# Designing a minibinder for a HIRAN domain-containing protein

The binder covers a surface where a helix of the target lies beside strands, presenting hydrophobic side chains, small residues and several charges. The target is a HIRAN domain-containing protein from Actinomycetes, possibly just one domain of it.

Target sequence: MGEANAYVRFQGTVRSPRGHFPGVFALVNNLAREGKLTAEQERFRRAGNDWYDAAYTDPSTVDPSVYDDRVNPGAVAWFKPTAVGLIARVGGYLEILAAHGVDCRLLRSADPGRVVYEDAHQVVVVPYERLAHLRL

Starting binder, 70 residues: QLSAEERLDLILRAFELASEFRRRRRRSGGEPSEEEKEALFSILSALKKNSDDDDVTYFARILAYFLIYN

Computed backbone of the complex, before any changes:
């Protein structure tokens, strides 16, 4: 039963300049921005990003402040465990990262932080580590 | 017939095994054992048997990833 209702996030192992670990989509998009993807990888990325854009909601279109560091420091999205198809399709992104030597970790947590947005497929949370620094 | 929870667990276990095989090969050139290969193929077989059509591409990519690094 341990991880039966655990949220799922795929993220890098290197902190961004803003202090958080980028998610799997940001990591692949960064490789694209740096011009490192092959034509086949870029085709996959564009098609995959289009599919995800149609498949579930960008939380910032519902709450424009959700990712504002002043409001929700270090906020990141986690998949709900019922979003099996969304999670499964991450596999192709992981393959691209592996081809470029970019580490990406699979995280599971039943309680990843303070929930600041929720829909049918995901939660956006402020990680508890970030909240602990605010308590003084 | 697998529940959504059971399918998720298998998907995540397949991701972990594939990542472990790649890390081992990259670090030492080591091959997965026959037991490890059988574990991955068993997971992929169970997912294929119990998936809808949208998961077929996922299965193919995981298997291709494993075979490329085998």
């Amino acid at each position: 039963m341990g991880e039966a209702n655990a949220y799922v996030r795929f993220q890098g192992t290197v902190r961004s300049p803003r202090g958080h670990f980028p998610g799997v989509f940001a990591l692949v998009n960064n490789l694209a921005r740096e011009g490192k993807l092959t034509a086949e990888q870029e085709r996959f990325r564009r098609a995959g990003n289009d599919w995800y854009d149609a498949a579930y909601t960008d939380p910032s279109t519902v709450d424009p402040s959700v990712y504002d560091d002043r409001v929700n420091p270090g906020a990141v999205a986690w998949f709900k465990p019922t979003a099996v198809g969304l999670i499964a399709r991450v596999g192709g992104y992981l393959e691209i990262l592996a081809a470029h030597g970019v580490d990406c970790r699979l995280l599971r947590s039943a309680d990843p932080g303070r929930v600041v947005y929720e829909d049918a497929h995901q939660v956006v949370v402020v990680p508890y580590e970030r909240l602990a620094h605010l308590r003084l | 017939q697998l529940s959504a929870e059971e399918r998720l667990d298998l998907i995540l276990r397949a991701f972990e095994l594939a990542s472990e095989f790649r890390r081992r090969r990259r670090r030492s050139g080591g091959e997965p054992s026959e037991e490890e290969k059988e574990a991955l193929f068993s997971i992929l077989s169970a997912l294929k048997k119990n998936s809808d059509d949208d998961d077929v591409t996922y299965f193919a990519r995981i298997l291709a990833y494993f075979l490329i690094y085998n």

Every structure and every gain or loss in binding described here is predicted, not measured. Each candidate is made from the current lead, initially the starting binder, and compared with it. Residues belong to the binder unless marked as the target's.

## 1. Positions 5, 15 and 16

Problem: What follows from E to M at position 5, F to T at 15 and E to W at 16?

Solution: The candidate is far inferior by the score and cannot be placed reliably on the target. F15 had rested against target F10, G91 and L94, so shrinking it plausibly removes a hydrophobic anchor, though the other changes may contribute.

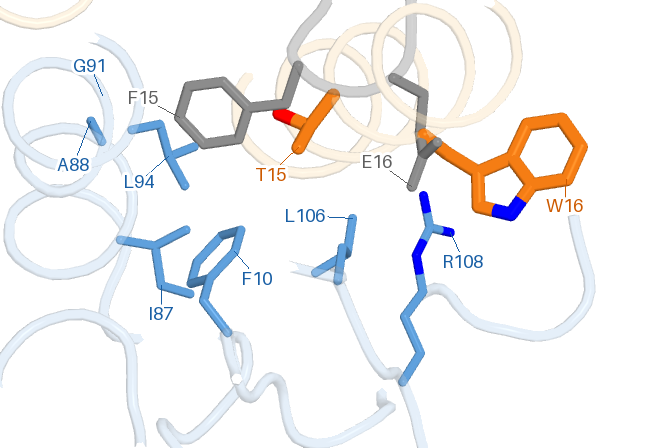
F to T at position 15 and E to W at 16 near target F10, L94 and L106, with old side chains gray, new ones orange and target residues blue. Throughout, dashed lines are the polar contacts of just the one model drawn; a bond that most other predictions lack is treated as absent in the text.

## 2. Positions 9, 54 and 61

Problem: How do D to K at position 9, D to F at 54 and R to G at 61 fare?

Solution: They are expected to reduce affinity greatly, and no dependable complex emerges. D9 had formed a salt bridge with target R108, and R61 with target E95; neither replacement can do so.

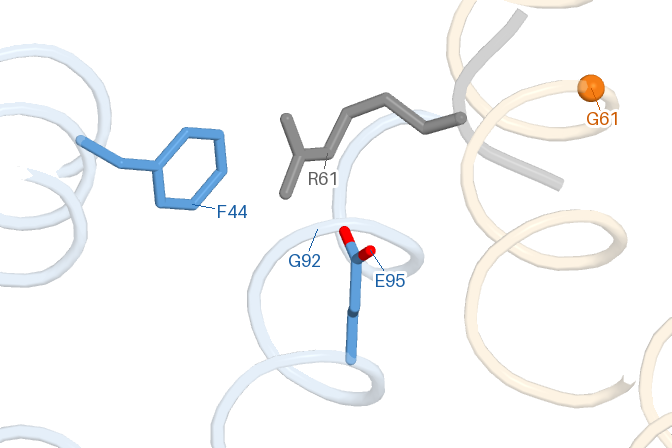
R to G at position 61, overlaid on the earlier pose, near target F44, G92 and E95.

## 3. Positions 28 and 58

Problem: What about S to T at position 28 with Y to F at 58?

Solution: The pair is inferior by the score. Position 28 stays off the interface, while 58 trades glancing contact with target A88 and R89 for a brush with target F44. Y65 leaves target E95, which may contribute.

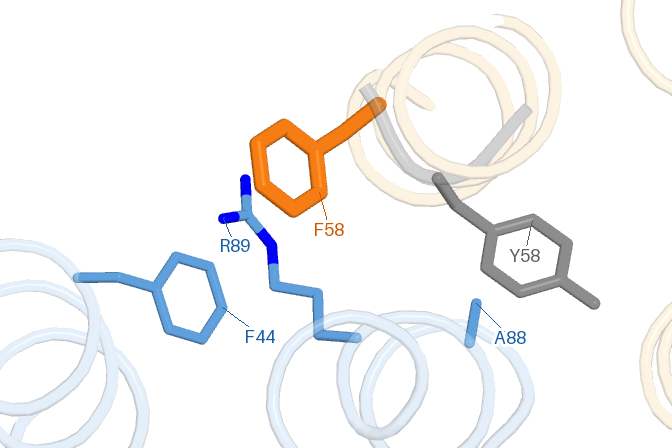
Y to F at position 58 near target F44, A88 and R89.

## 4. Positions 15, 48, 60 and 62

Problem: What comes of F to M at position 15, K to A at 48, A to V at 60 and I to R at 62?

Solution: Superior by the score, this becomes the current lead. Flexible M15 keeps target F10 and L94 and exchanges target G91 for I87 and A88. Unlike I62, R62 reaches target F44 and forms a salt bridge with target E95. Positions 48 and 60 make no lasting contact, so the other two are likelier contributors.

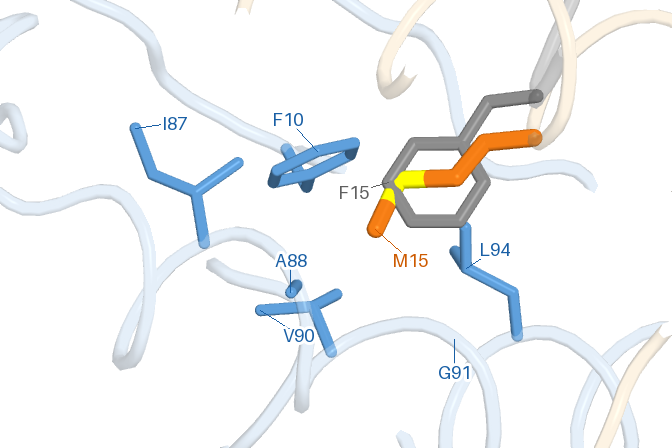
F to M at position 15 among target F10, I87, A88 and L94.

## 5. Positions 22, 55, 59 and 62

Problem: How do R to K at position 22, D to W at 55, F to V at 59 and R to N at 62 compare?

Solution: They are expected to reduce affinity. K22 preserves a salt bridge to target E95, but N62 loses its own, and W55 loses the one to target R89. Tryptophan's new packing against target V84 and A88 apparently cannot compensate.

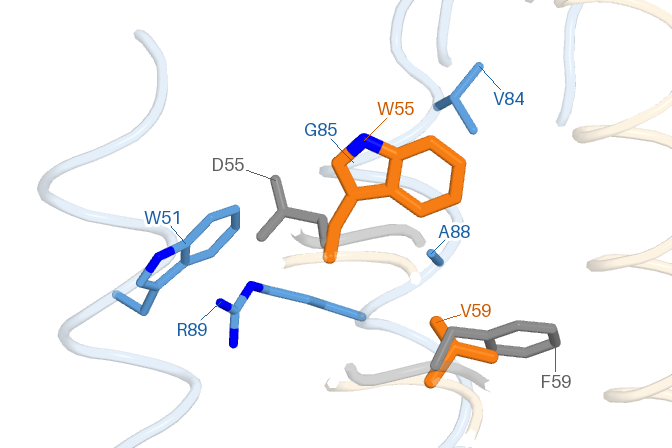
D to W at position 55 and F to V at 59 near target V84, A88 and R89.

## 6. Positions 12 and 55

Problem: What happens with L to F at position 12 and D to Y at 55?

Solution: The result is far inferior by the score, and its placement is uncertain. Phenylalanine may crowd leucine's place among target V8, L106 and R108, while tyrosine lacks the charge that paired with target R89.

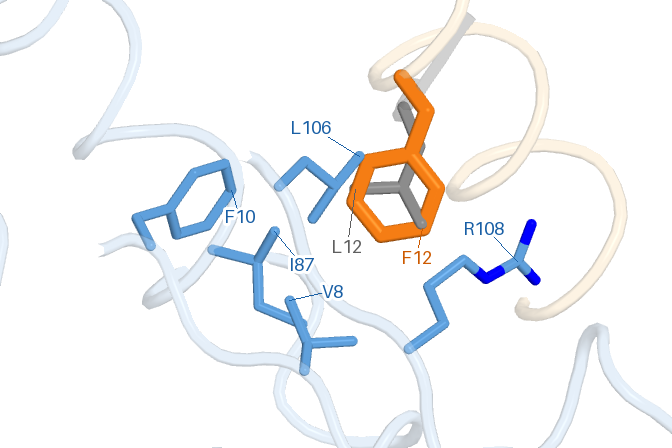
L to F at position 12 near target V8, L106 and R108.

## 7. Positions 62 and 63

Problem: What is the effect of R to L at position 62 and L to G at 63?

Solution: The changes are expected to reduce affinity. L62 only grazes the target, giving up arginine's packing on target F44 and salt bridge to target E95. Glycine may also loosen the binder's third helix.

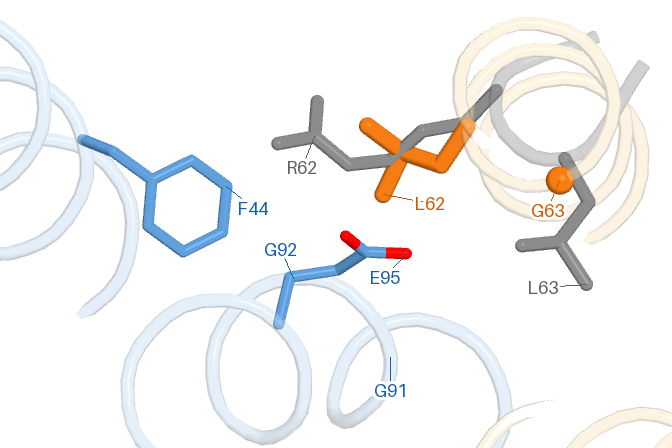
R to L at position 62 and L to G at 63 near target F44 and E95.

## 8. Positions 58 and 70

Problem: Where do Y to L at position 58 and N to Q at 70 leave the design?

Solution: It is superior by the score, and both changes are kept. L58 touches target R89 more lightly than tyrosine did, while D55 now packs against that arginine, perhaps given more room. Q70 stays off the interface.

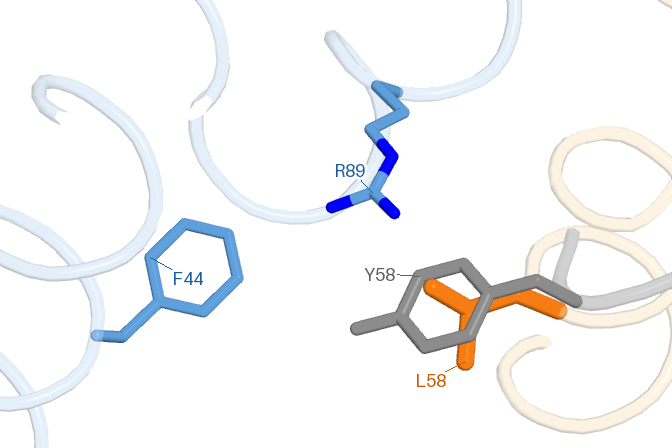
Y to L at position 58 near target F44 and R89.

## 9. Positions 12, 16 and 53

Problem: What results from L to F at position 12, E to K at 16 and D to N at 53?

Solution: Affinity is expected to fall sharply. F12 keeps leucine's partners and adds target I87, K16 leaves target L106, and N53 skims target G85. These contacts hardly explain so large a drop, though both candidates with F12 fare badly.

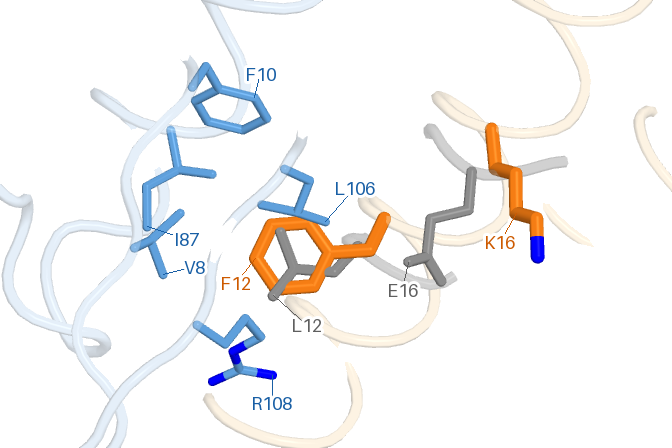
L to F at position 12 and E to K at 16 near target V8, I87 and L106.

## 10. Positions 20 and 53

Problem: And E to T at position 20 with D to N at 53?

Solution: This pair is expected to enhance affinity and is carried forward. T20 has no stable target partner and N53 only brushes target V84 and G85, leaving the cause unclear. N53 now seems an unlikely culprit in candidate 9.

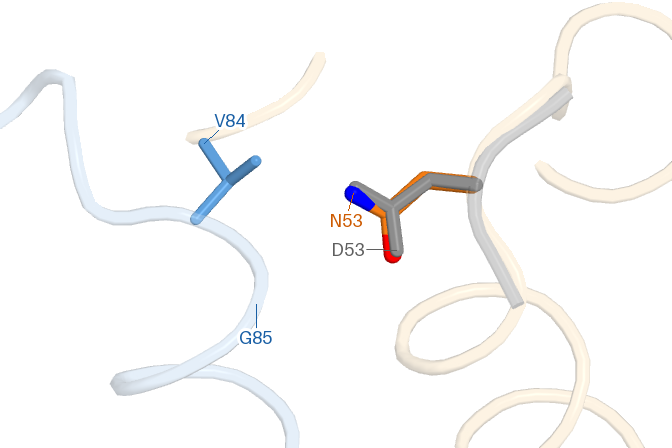
D to N at position 53 near target V84 and G85.

## 11. Positions 7 and 56

Problem: What do R to L at position 7 and V to I at 56 do?

Solution: The candidate is superior by the score and becomes the current lead. Neither new residue touches the target much, but I11, M15 and R62 gain packing on target A88, V90 and F44 respectively. This closer fit may outweigh D9's lost salt bridge to target R108.

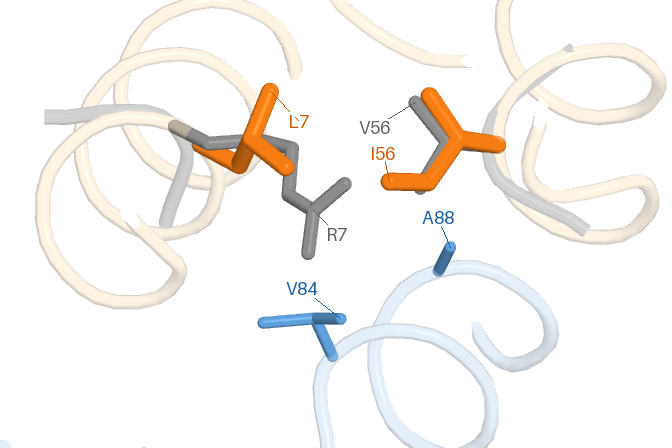
V to I at position 56 and R to L at 7 near target V84 and A88.

## 12. Positions 4, 53, 56 and 62

Problem: How does the binder respond to A to R at position 4, N to T at 53, I to E at 56 and R to D at 62?

Solution: It is far inferior by the score. R4 and E56 meet target V84, but D62 loses target F44 and E95. That glutamate probably repels an acidic replacement for its former partner.

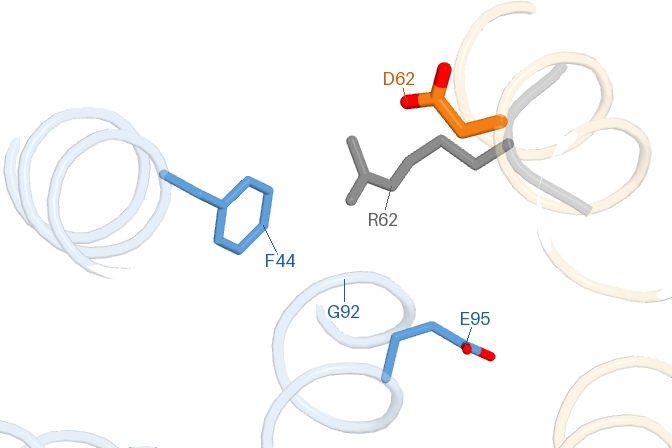
R to D at position 62 near target F44, G92 and E95.

## 13. Positions 19, 50 and 64

Problem: What follows S to A at position 19, N to G at 50 and A to T at 64?

Solution: They are expected to enhance affinity, and all three stay. None holds a target contact before or after, although L8 gains target V8. The benefit may be indirect, through how the binder's helices settle.

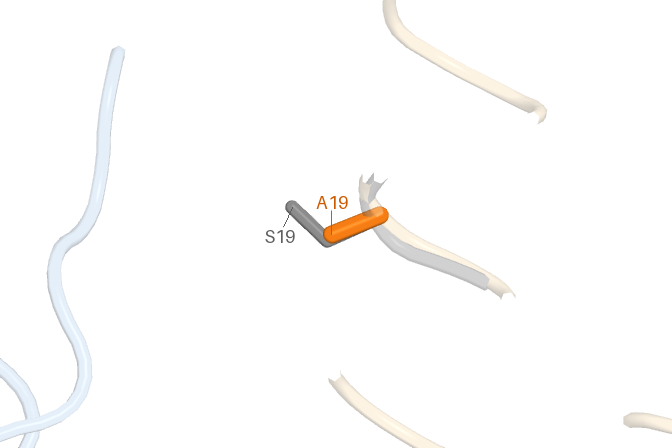
S to A at position 19, with no target residue near enough to draw.

## 14. Positions 4 and 12

Problem: How do A to M at position 4 and L to I at 12 perform?

Solution: They are inferior by the score. M4 settles on target V84, but I12 loses target V8, M15 loses target V90 and E16 loses target L106. Isoleucine branches nearer the backbone than leucine, which may spoil the fit.

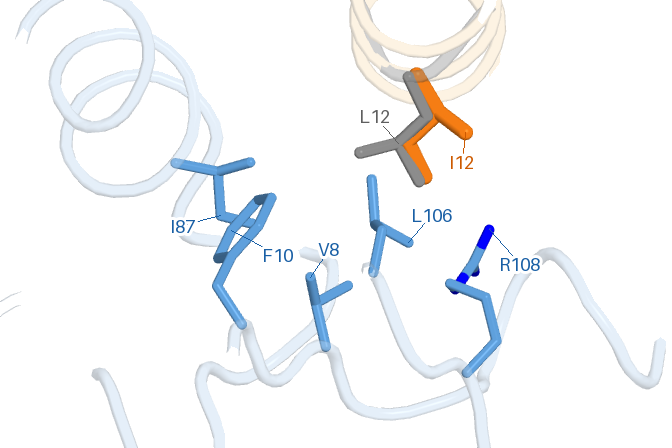
L to I at position 12 near target V8, L106 and R108.

## 15. Positions 8, 9 and 59

Problem: What about L to I at position 8, D to E at 9 and F to Y at 59?

Solution: These conservative changes are expected to reduce affinity greatly. I8 exchanges target V8 and P81 for V84, and Y59 shifts from target A88 to G91. E9 gains a salt bridge to target R108, apparently too little to offset the disturbed packing.

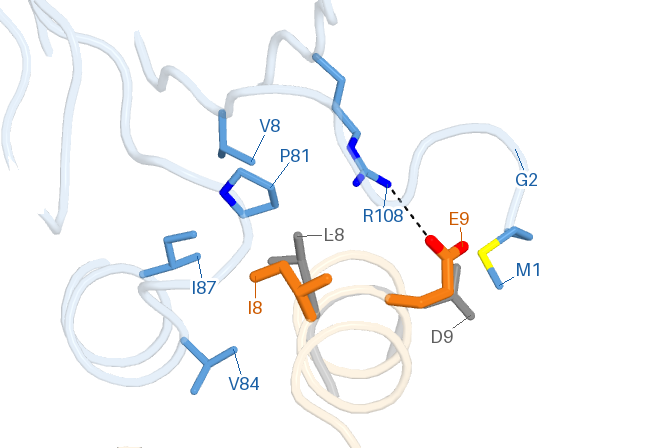
L to I at position 8 and D to E at 9 near target V8, P81 and R108.

## 16. Positions 15, 16, 26 and 62

Problem: What comes of M to E at position 15, E to K at 16, R to Y at 26 and R to F at 62?

Solution: The candidate is far inferior by the score. E15 gives up methionine's hydrophobic packing, probably because burying a charge is costly. F62 cannot form a salt bridge with target E95, and Y26's new hydrogen bond to that residue brings no rescue.

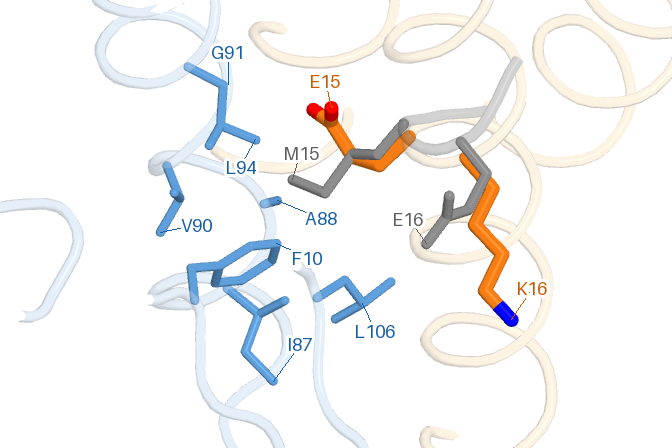
M to E at position 15 and E to K at 16 near target F10, L94 and L106.

## 17. Positions 8, 11, 22 and 58

Problem: How do L to S at position 8, I to L at 11, R to V at 22 and L to I at 58 fare?

Solution: Together they are expected to reduce affinity. S8 swaps hydrophobic packing for a hydrogen bond to the backbone of target P81, V22 loses the salt bridge to target E95, and I58 leaves target R89. These losses seem to outweigh gains such as L11 reaching target I87.

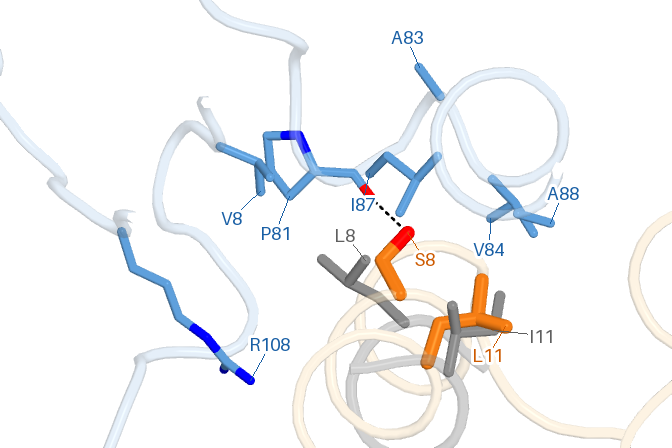
L to S at position 8 and I to L at 11 near target P81, I87 and A88.

## 18. Positions 5, 15 and 62

Problem: What happens with E to K at position 5, M to S at 15 and R to I at 62?

Solution: The design is far inferior by the score, with no trustworthy bound arrangement. Serine is probably too small and polar for the patch around target F10, and isoleucine offers target E95 no charge.

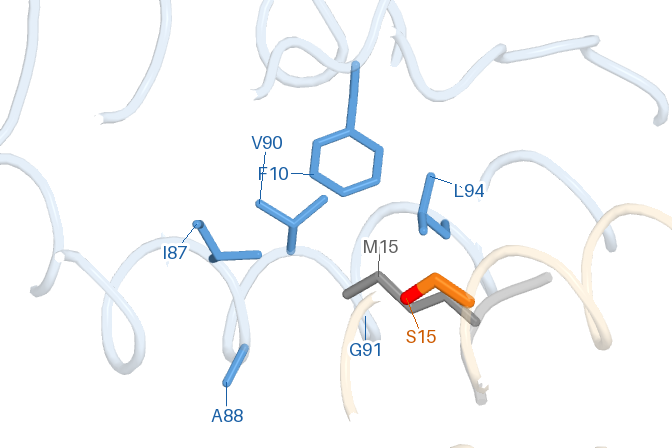
M to S at position 15 near target F10, I87 and L94.

## 19. Positions 5 and 7

Problem: What is the effect of E to N at position 5 and L to V at 7?

Solution: The pair is inferior by the score. N5 still meets target A4 and V7 sits more firmly on target V84, so contacts do not explain this. Both replacements favor helices less, which might matter.

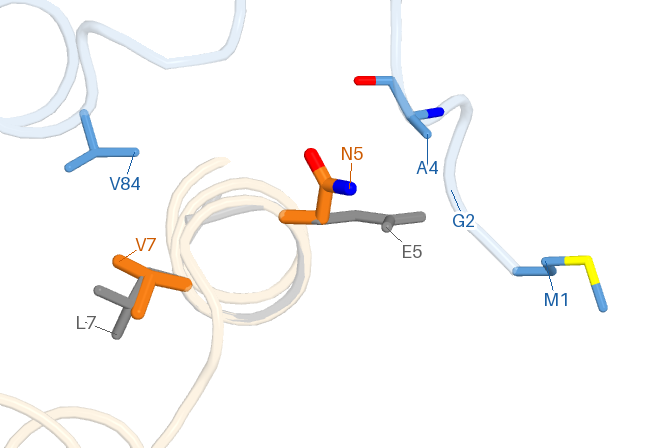
E to N at position 5 and L to V at 7 near target A4 and V84.

## What the predictions favor

Candidate 13 is the best overall and far superior to the start by the score. It combines the changes of candidates 4, 8, 10, 11 and 13.

Final sequence: QLSAEELLDLILRAMELAATFRRRRRRSGGEPSEEEKEALFSILSALAKGSDNDDITLFVRRLTYFLIYQ

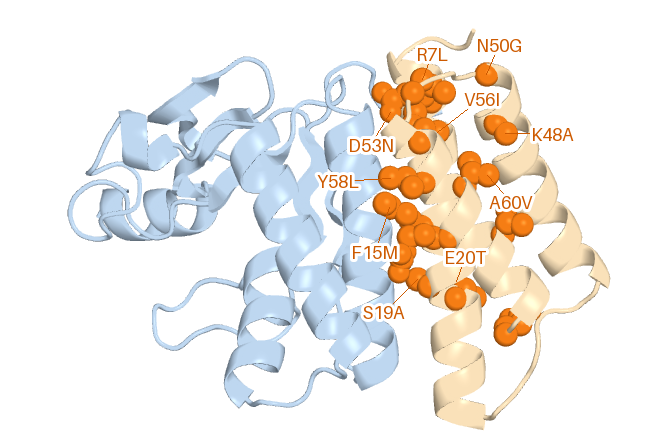
The final complex, with the target pale blue, the binder pale orange and side chains that differ from the start as orange spheres.

Because changes come in groups, single-position preferences are inferences. On the binder's first helix, the predictions favor well-fitted hydrophobic side chains: L8 against target V8, P81 and I87; I11 against target A88; L12 against target V8, L106 and R108; and M15 against target F10, I87, A88, V90 and L94.

Around this core they favor complementary charges, with R22 and R62 pairing with target E95, and D55 with target R89. On the third helix, I56, L58 and F59 add packing against target V84, R89 and A88 respectively.

The predictions argue against polar or charged residues at position 15, replacing the leucines at 8 and 12 even with isoleucine, aromatic residues at 55, and neutral or acidic residues at 62. A new contact elsewhere seldom repays disturbing these positions.